A binder for this site on the phage related protein from Bartonella bovis faces two kinds of chemistry: a strand edge offering backbone hydrogen bonds, and a hydrophobic helical surface bordered by charged residues.

Target sequence: MSNVIPWIRFYLDDWASGTGGMTPEQRGIYIMLLICMYDKKSPVKEDFKTLARVCNCTEKKLATVVDYLIKNDKLVQTNEGLWNLRVEEELKEAAFIQEQEENYGN

Starting 66-residue minibinder: GANESDDNVVVISIDEFKRKAQEAMDQAEDEMEESGYSSGPGDMDDEAFDLFLDTFMELLLKKLAE

Predicted structure:
């Protein structure tokens, strides 16, 4: 019960426009990393050995795609790992909505 | 309501997002095996891996729109 999962908004048009120039592997790895960030609710450690296994690719391919994503402002590097500002926005918004409902839906 | 007229916004829990992604991944792996690829995505050449990820993405987006 205490593990109420926040609702997030995934904008299909923003996804399409933001990834329109990407290869299938860039898009696929990108969405898998985003899901890791959503699941963890915090930055994902930059451990390419572990992340390559999660993303079902080689470390070399993952490193190349992550470099692309950082250079194209899809990921940011933080002291705690790889992050995404849209994920942060959605998690903050979801937490705010949950607090309102627990406080009688103000 | 007004928000429901916005066709391209998916409101989903993180757990459901993860489940749909896992289902899409599993189905993409099955389709690759049906197409004659004998091992998981980590063993695929670049062409097979692109097909796998394209299939995964198509399936995931379809499941999100359901």
């Amino acid at each position: 019960m205490s593990n109420v999962i926040p609702w997030i908004r995934f904008y299909l048009d923003d996804w399409a426009s933001g990834t329109g120039g990407m290869t299938p592997e860039q898009r696929g790895i990108y969405i898998m990393l985003l899901i890791c960030m959503y699941d963890k609710k915090s930055p994902v450690k930059e451990d390419f050995k572990t992340l390559a296994r999660v993303c079902n690719c080689t470390e070399k391919k993952l490193a190349t795609v992550v470099d692309y994503l950082i250079k194209n402002d899809k990921l940011v590097q933080t002291n705690e790992g790889l992050w995404n500002l849209r994920v942060e926005e959605e998690l903050k918004e979801a937490a705010f909505i949950q607090e309102q409902e627990e406080n009688y839906g103000n | 309501g007004a928000n429901e007229s916005d066709d391209n916004v998916v409101v989903i829990s993180i757990d459901e997002f993860k489940r749909k992604a896992q289902e899409a991944m599993d189905q993409a792996e099955d389709e690759m095996e049906e197409s004659g690829y004998s091992s998981g995505p980590g063993d695929m050449d670049d062409e097979a891996f692109d097909l796998f990820l394209d299939t995964f993405m198509e399936l995931l987006l379809k499941k999100l729109a359901e």

All structures and binding outcomes here come from computation, and none from measurement. Each candidate mutates the best binder so far, called the reference, and its mutations carry forward only if it becomes the new reference.

The first candidate is V11F+L60Q. Val11, in the binder's strand, touches target Trp7, while Leu60, in its second helix, touches target Ile31. The pair comes out far behind in the prediction. Phe11 lies against target Arg9 instead, and Gln60 has no stable partner. Losing either hydrophobic contact could be responsible.

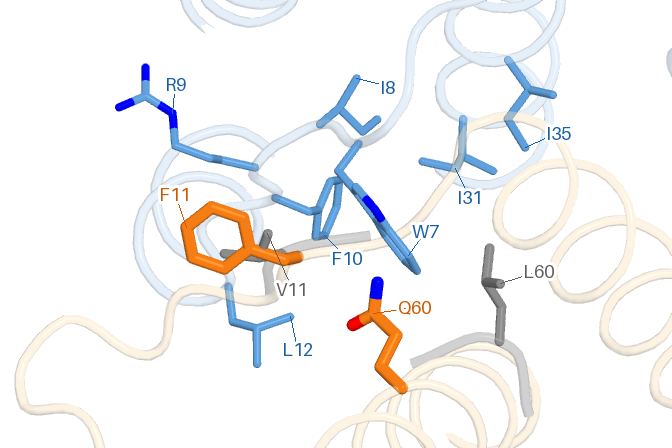
V11F+L60Q near target Trp7, Arg9 and Ile31, with old side chains gray, new ones orange and target residues blue. Only one of the repeated predictions is pictured each time, with dashes for its possible hydrogen bonds; some don't hold up in repeat predictions, and the text doesn't count them.

N8G+V9I changes the binder's loop residue Asn8, which hydrogen-bonds to target Leu12 and Asp13, and strand residue Val9, which touches target Tyr11. It is predicted to be neutral. Gly8 loses Asp13 but keeps the backbone bond to Leu12, and Ile9 adds target Arg9. The effects may be small or may cancel.

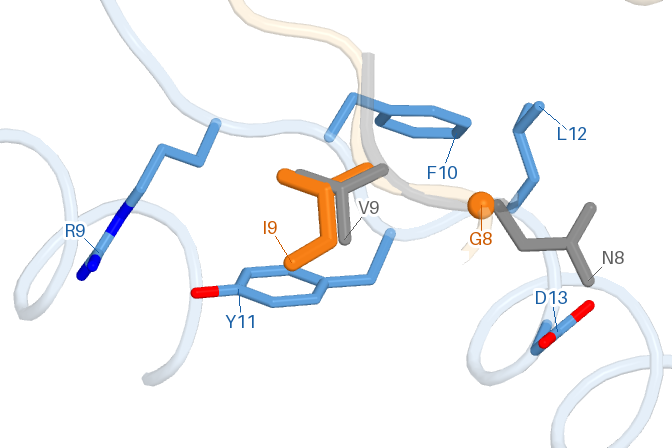
N8G+V9I beside target Arg9, Tyr11, Leu12 and Asp13.

In I12T+D50Y, binder strand residue Ile12 pairs with target Ile8, and Asp50 in the second helix sits near the like-charged target Glu25. The prediction puts this candidate behind. Thr12 keeps the pairing and Tyr50 touches target Pro24, so the contacts explain little. A polar threonine may suit the hydrophobic Ile8 poorly.

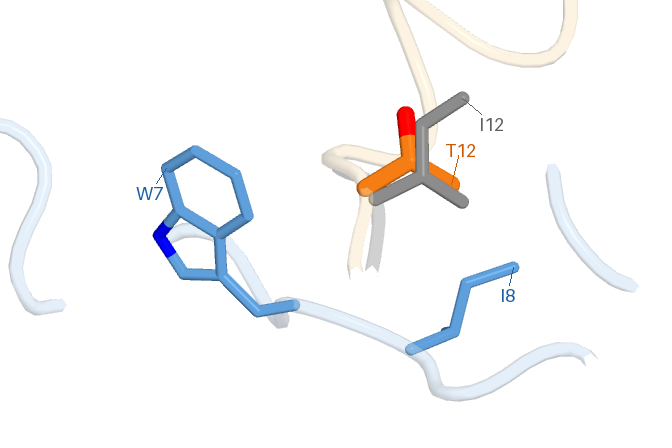
I12T beside target Trp7 and Ile8.

F17R+K18T alters the binder's first helix, where Phe17 nestles among target Ile8, Phe10, Ile35 and Tyr38, and Lys18 forms a salt bridge with target Asp39. It is predicted to be strongly deleterious. No reliable bound arrangement emerges. Putting a charge in that hydrophobic pocket is a plausible cause, though removing the salt bridge may contribute.

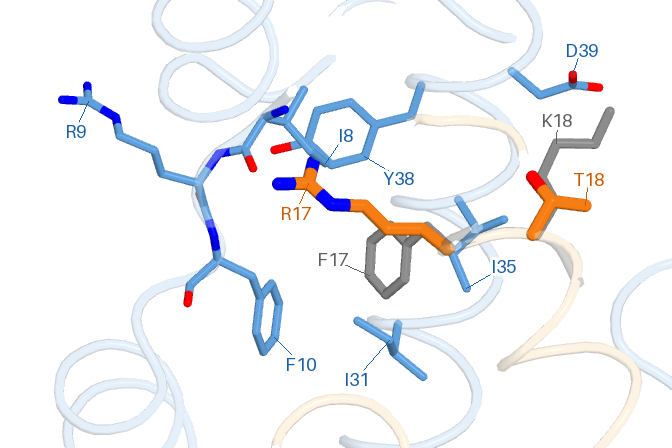
F17R+K18T laid onto the reference's pose, near target Ile8, Phe10, Ile35, Tyr38 and Asp39.

F49A+L53Y lies in the second helix. Binder Phe49 contacts target Glu25, Asn56, Cys57 and Lys61, and binder Leu53 contacts target Pro24 and Glu25. This candidate comes out far ahead in the prediction and becomes the reference. Tyr53 keeps leucine's partners, adds target Gly28 and Ile29, and hydrogen-bonds to the backbone of target Cys55 and Asn56. Ala49 only grazes Glu25, and salt bridges to target Lys61 and Arg27 disappear. A ring that fills space and anchors its hydroxyl probably outweighs those losses, perhaps helped by the room alanine leaves.

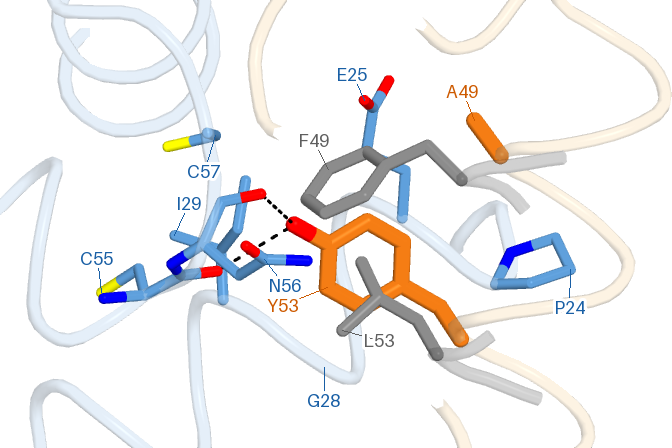
F49A+L53Y among target Pro24, Glu25, Gly28, Ile29, Cys55 and Asn56.

F17W+G40L enlarges the binder's pocket residue Phe17 and its loop residue Gly40, which brushes target Asn56. The prediction is essentially unchanged. Trp17 keeps the pocket contacts and adds target Ile31, while Leu40 makes no lasting contact. The pocket appears to accept a larger aromatic ring.

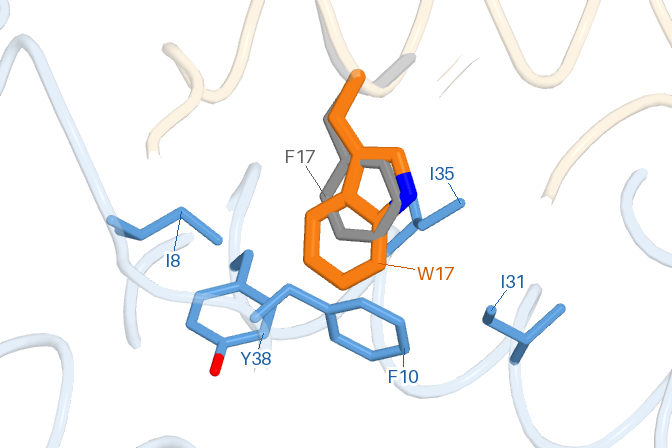
F17W among target Ile8, Phe10, Ile31, Ile35 and Tyr38.

D50H+L64F replaces second-helix residues touching target Pro24 and Phe10, respectively. It comes out level in the prediction. Both new side chains keep the same partners, suggesting that rings offer nothing extra here.

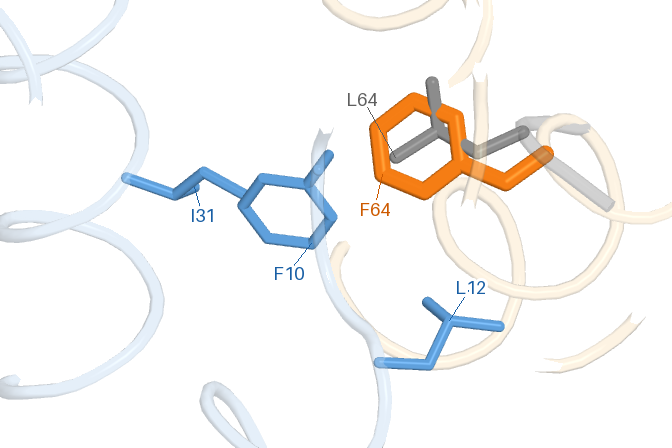
L64F near target Phe10, Leu12 and Ile31.

N8G+D50N changes binder Asn8, bonded to target Leu12, and binder Asp50, against target Pro24. The predicted effect is neutral. Gly8 retains the backbone bond and Asn50 still meets Pro24, so neither original side chain seems essential.

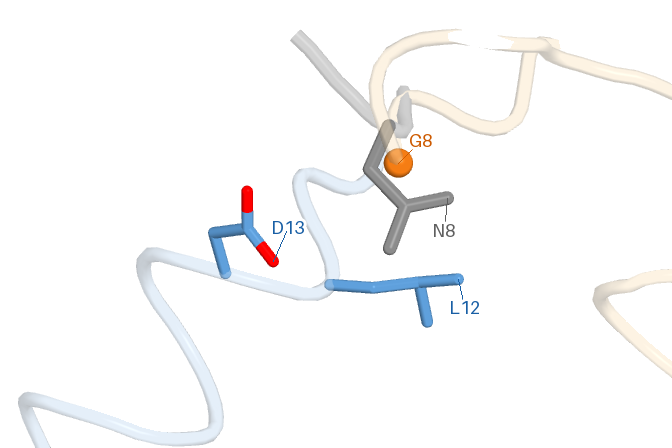
N8G beside target Leu12 and Asp13.

F52R+F56Y replaces two rings on the binder's second helix: Phe52 rests on target Asn56, and Phe56 on target Gly28, Ile31 and Met32. The candidate falls far behind in the prediction. Arg52 hydrogen-bonds to the Asn56 backbone, but binder Ser39 loses its bond to that residue, and Tyr56 loses Gly28. Added polarity may disrupt a close fit, although the two mutations cannot be judged separately.

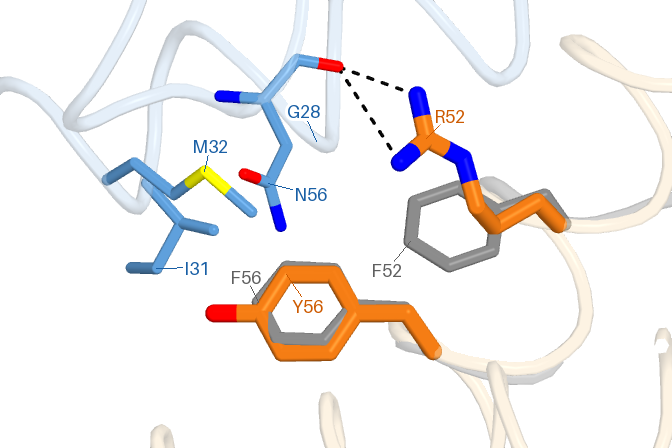
F52R+F56Y near target Gly28, Ile31, Met32 and Asn56.

In V9I+G42D, binder Val9 touches target Arg9 and Tyr11, and the binder's loop residue Gly42 skims target Thr58. Predicted binding stays about the same. So do the contacts, as might be expected from a conservative swap and a peripheral one.

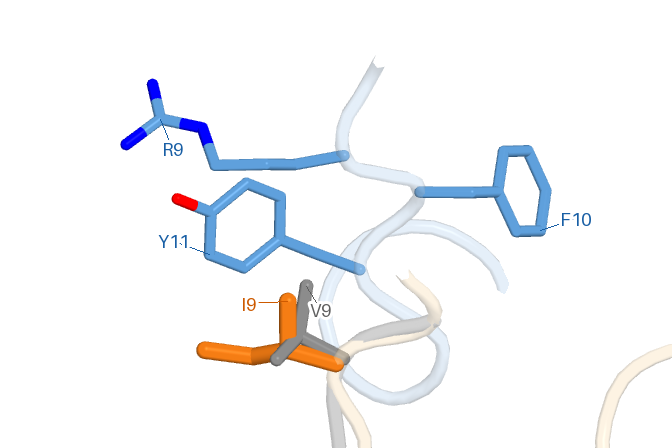
V9I beside target Arg9, Phe10 and Tyr11.

Y53A+L64M changes binder Tyr53, which reaches the backbone of target Cys55 and Asn56, and binder Leu64, which touches target Phe10. It is predicted to be highly deleterious. Met64 keeps its contact, whereas Ala53 retains only target Pro24 and Glu25. The tyrosine's lost packing and hydrogen bonds are the likelier cause.

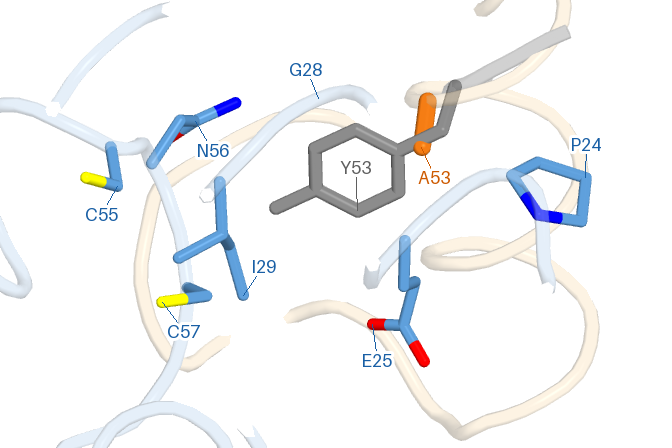
Y53A among target Pro24, Glu25, Gly28, Ile29, Cys55 and Asn56.

A21W+Y53N mutates the same tyrosine along with Ala21, a first-helix binder residue touching target Met32. The prediction leaves it far behind the reference. Trp21 adds target Ile35, but Asn53 touches only target Pro24 and Glu25. Asparagine can form hydrogen bonds, yet is probably too short to make these ones. The bulky tryptophan may carry its own cost.

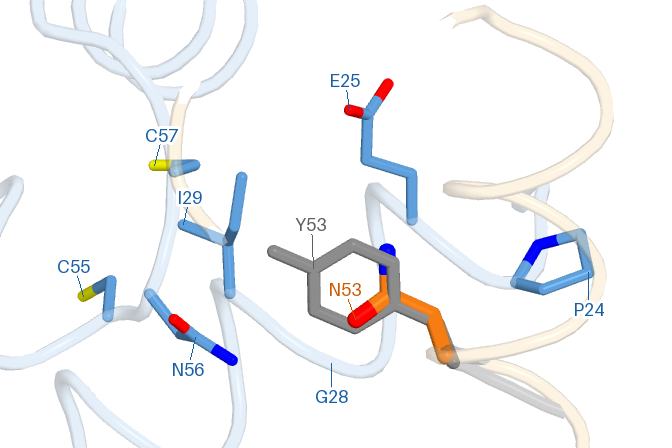
Y53N among target Pro24, Glu25, Gly28, Ile29, Cys55 and Asn56.

S13T+D50N alters the binder's loop residue Ser13, which lies against target Trp7, and binder Asp50, next to target Pro24. It is predicted to make no real difference. Thr13 lightly brushes target Pro6 and Trp7, and Asn50 keeps Pro24. Both swaps roughly preserve size and remain polar, which may be why they are tolerated.

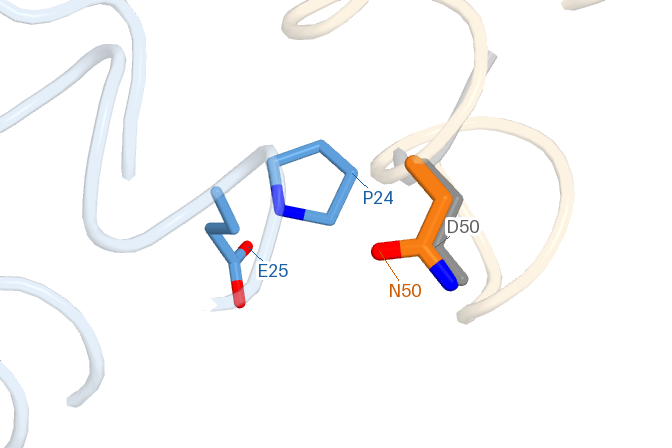
D50N beside target Pro24 and Glu25.

D15P+G40T replaces binder Asp15, near target Asp39 at the start of the binder's first helix, and binder Gly40, in slight contact with target Asn56. It is predicted to be beneficial and becomes the reference. Neither new residue holds a target contact. Relief of charge repulsion could explain the gain, and proline often suits a helix's first turn, but a contribution from Thr40 cannot be excluded.

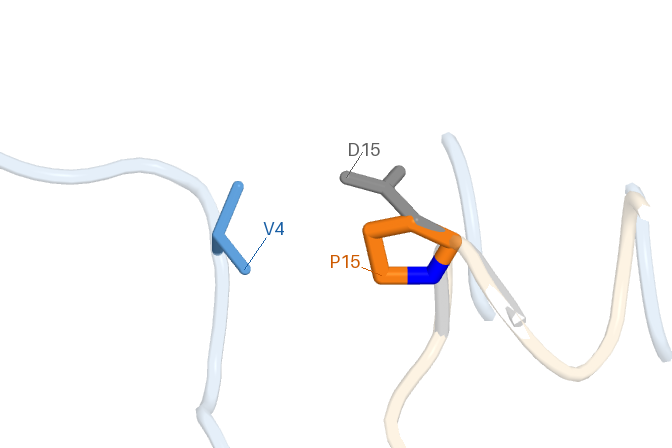
D15P shown with target Val4.

N8D+A49Y changes binder Asn8, hydrogen-bonded to target Leu12 and Asp13, and binder Ala49, which grazes target Glu25. This pair comes out behind in the prediction. Asp8 loses both bonds, perhaps repelled by Asp13. Tyr49 reaches target Cys57 and Lys61, but binder Asp50 again sits near the like charge of Glu25. Either mutation could be at fault.

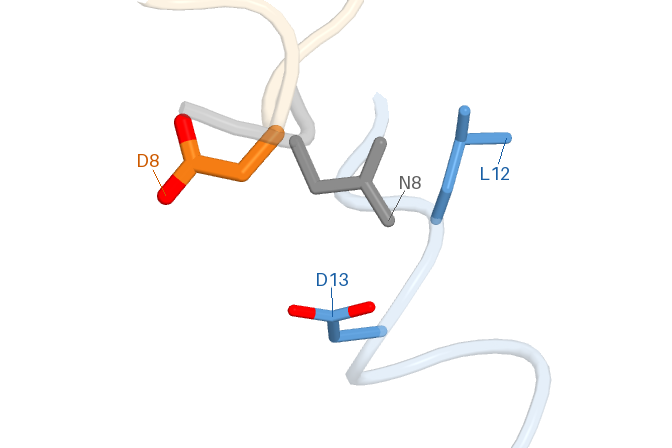
N8D beside target Leu12 and Asp13.

V10M+V11I lies in the binder's strand, where Val10 pairs with target Phe10 and touches target Leu12, and Val11 meets target Trp7. The prediction is neutral. Both positions keep their partners and Ile11 adds target Arg9, though binder Leu64 loses Phe10. The strand seems to tolerate somewhat larger hydrophobic side chains.

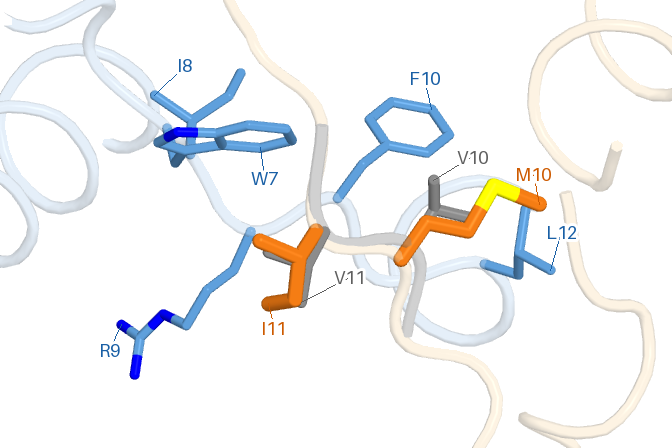
V10M+V11I near target Trp7, Arg9, Phe10 and Leu12.

The best design overall carries D15P+G40T+F49A+L53Y. It comes out far ahead of the start in the prediction, with a confidently modelled interface.

Final sequence: GANESDDNVVVISIPEFKRKAQEAMDQAEDEMEESGYSSTPGDMDDEAADLFYDTFMELLLKKLAE

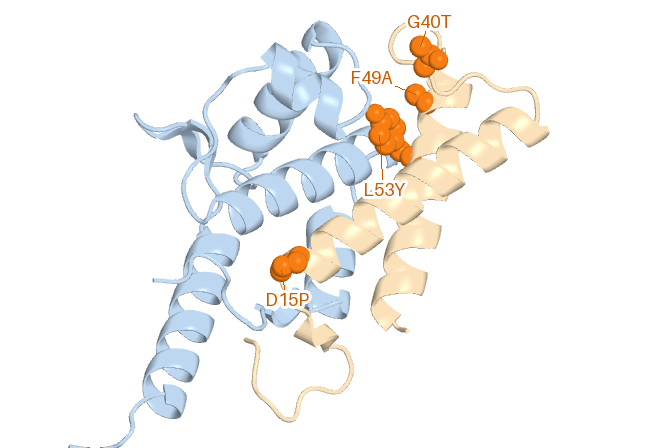
The whole final complex, with the target pale blue, the binder pale orange and the side chains that differ from the start as orange spheres.

For this target, the predictions favor a binder strand with aliphatic side chains at positions 9 to 12, paired with the backbone of target Ile8 and Phe10. They favor an aromatic residue at binder position 17, in the pocket lined by target Ile8, Phe10, Ile35 and Tyr38. In the second helix they favor Tyr53, reaching the backbone of target Cys55 and Asn56, alongside a small residue at 49 and hydrophobic Phe52, Phe56 and Leu60. Binder Pro15 and Thr40 are favored as a pair, while positions 50 and 64 allow some variety. The predictions argue against shortening Tyr53 and, less certainly because the mutations come in pairs, against adding polarity at binder positions 12, 17, 52, 56 and 60 or placing acidic side chains beside target Asp13 and Asp39.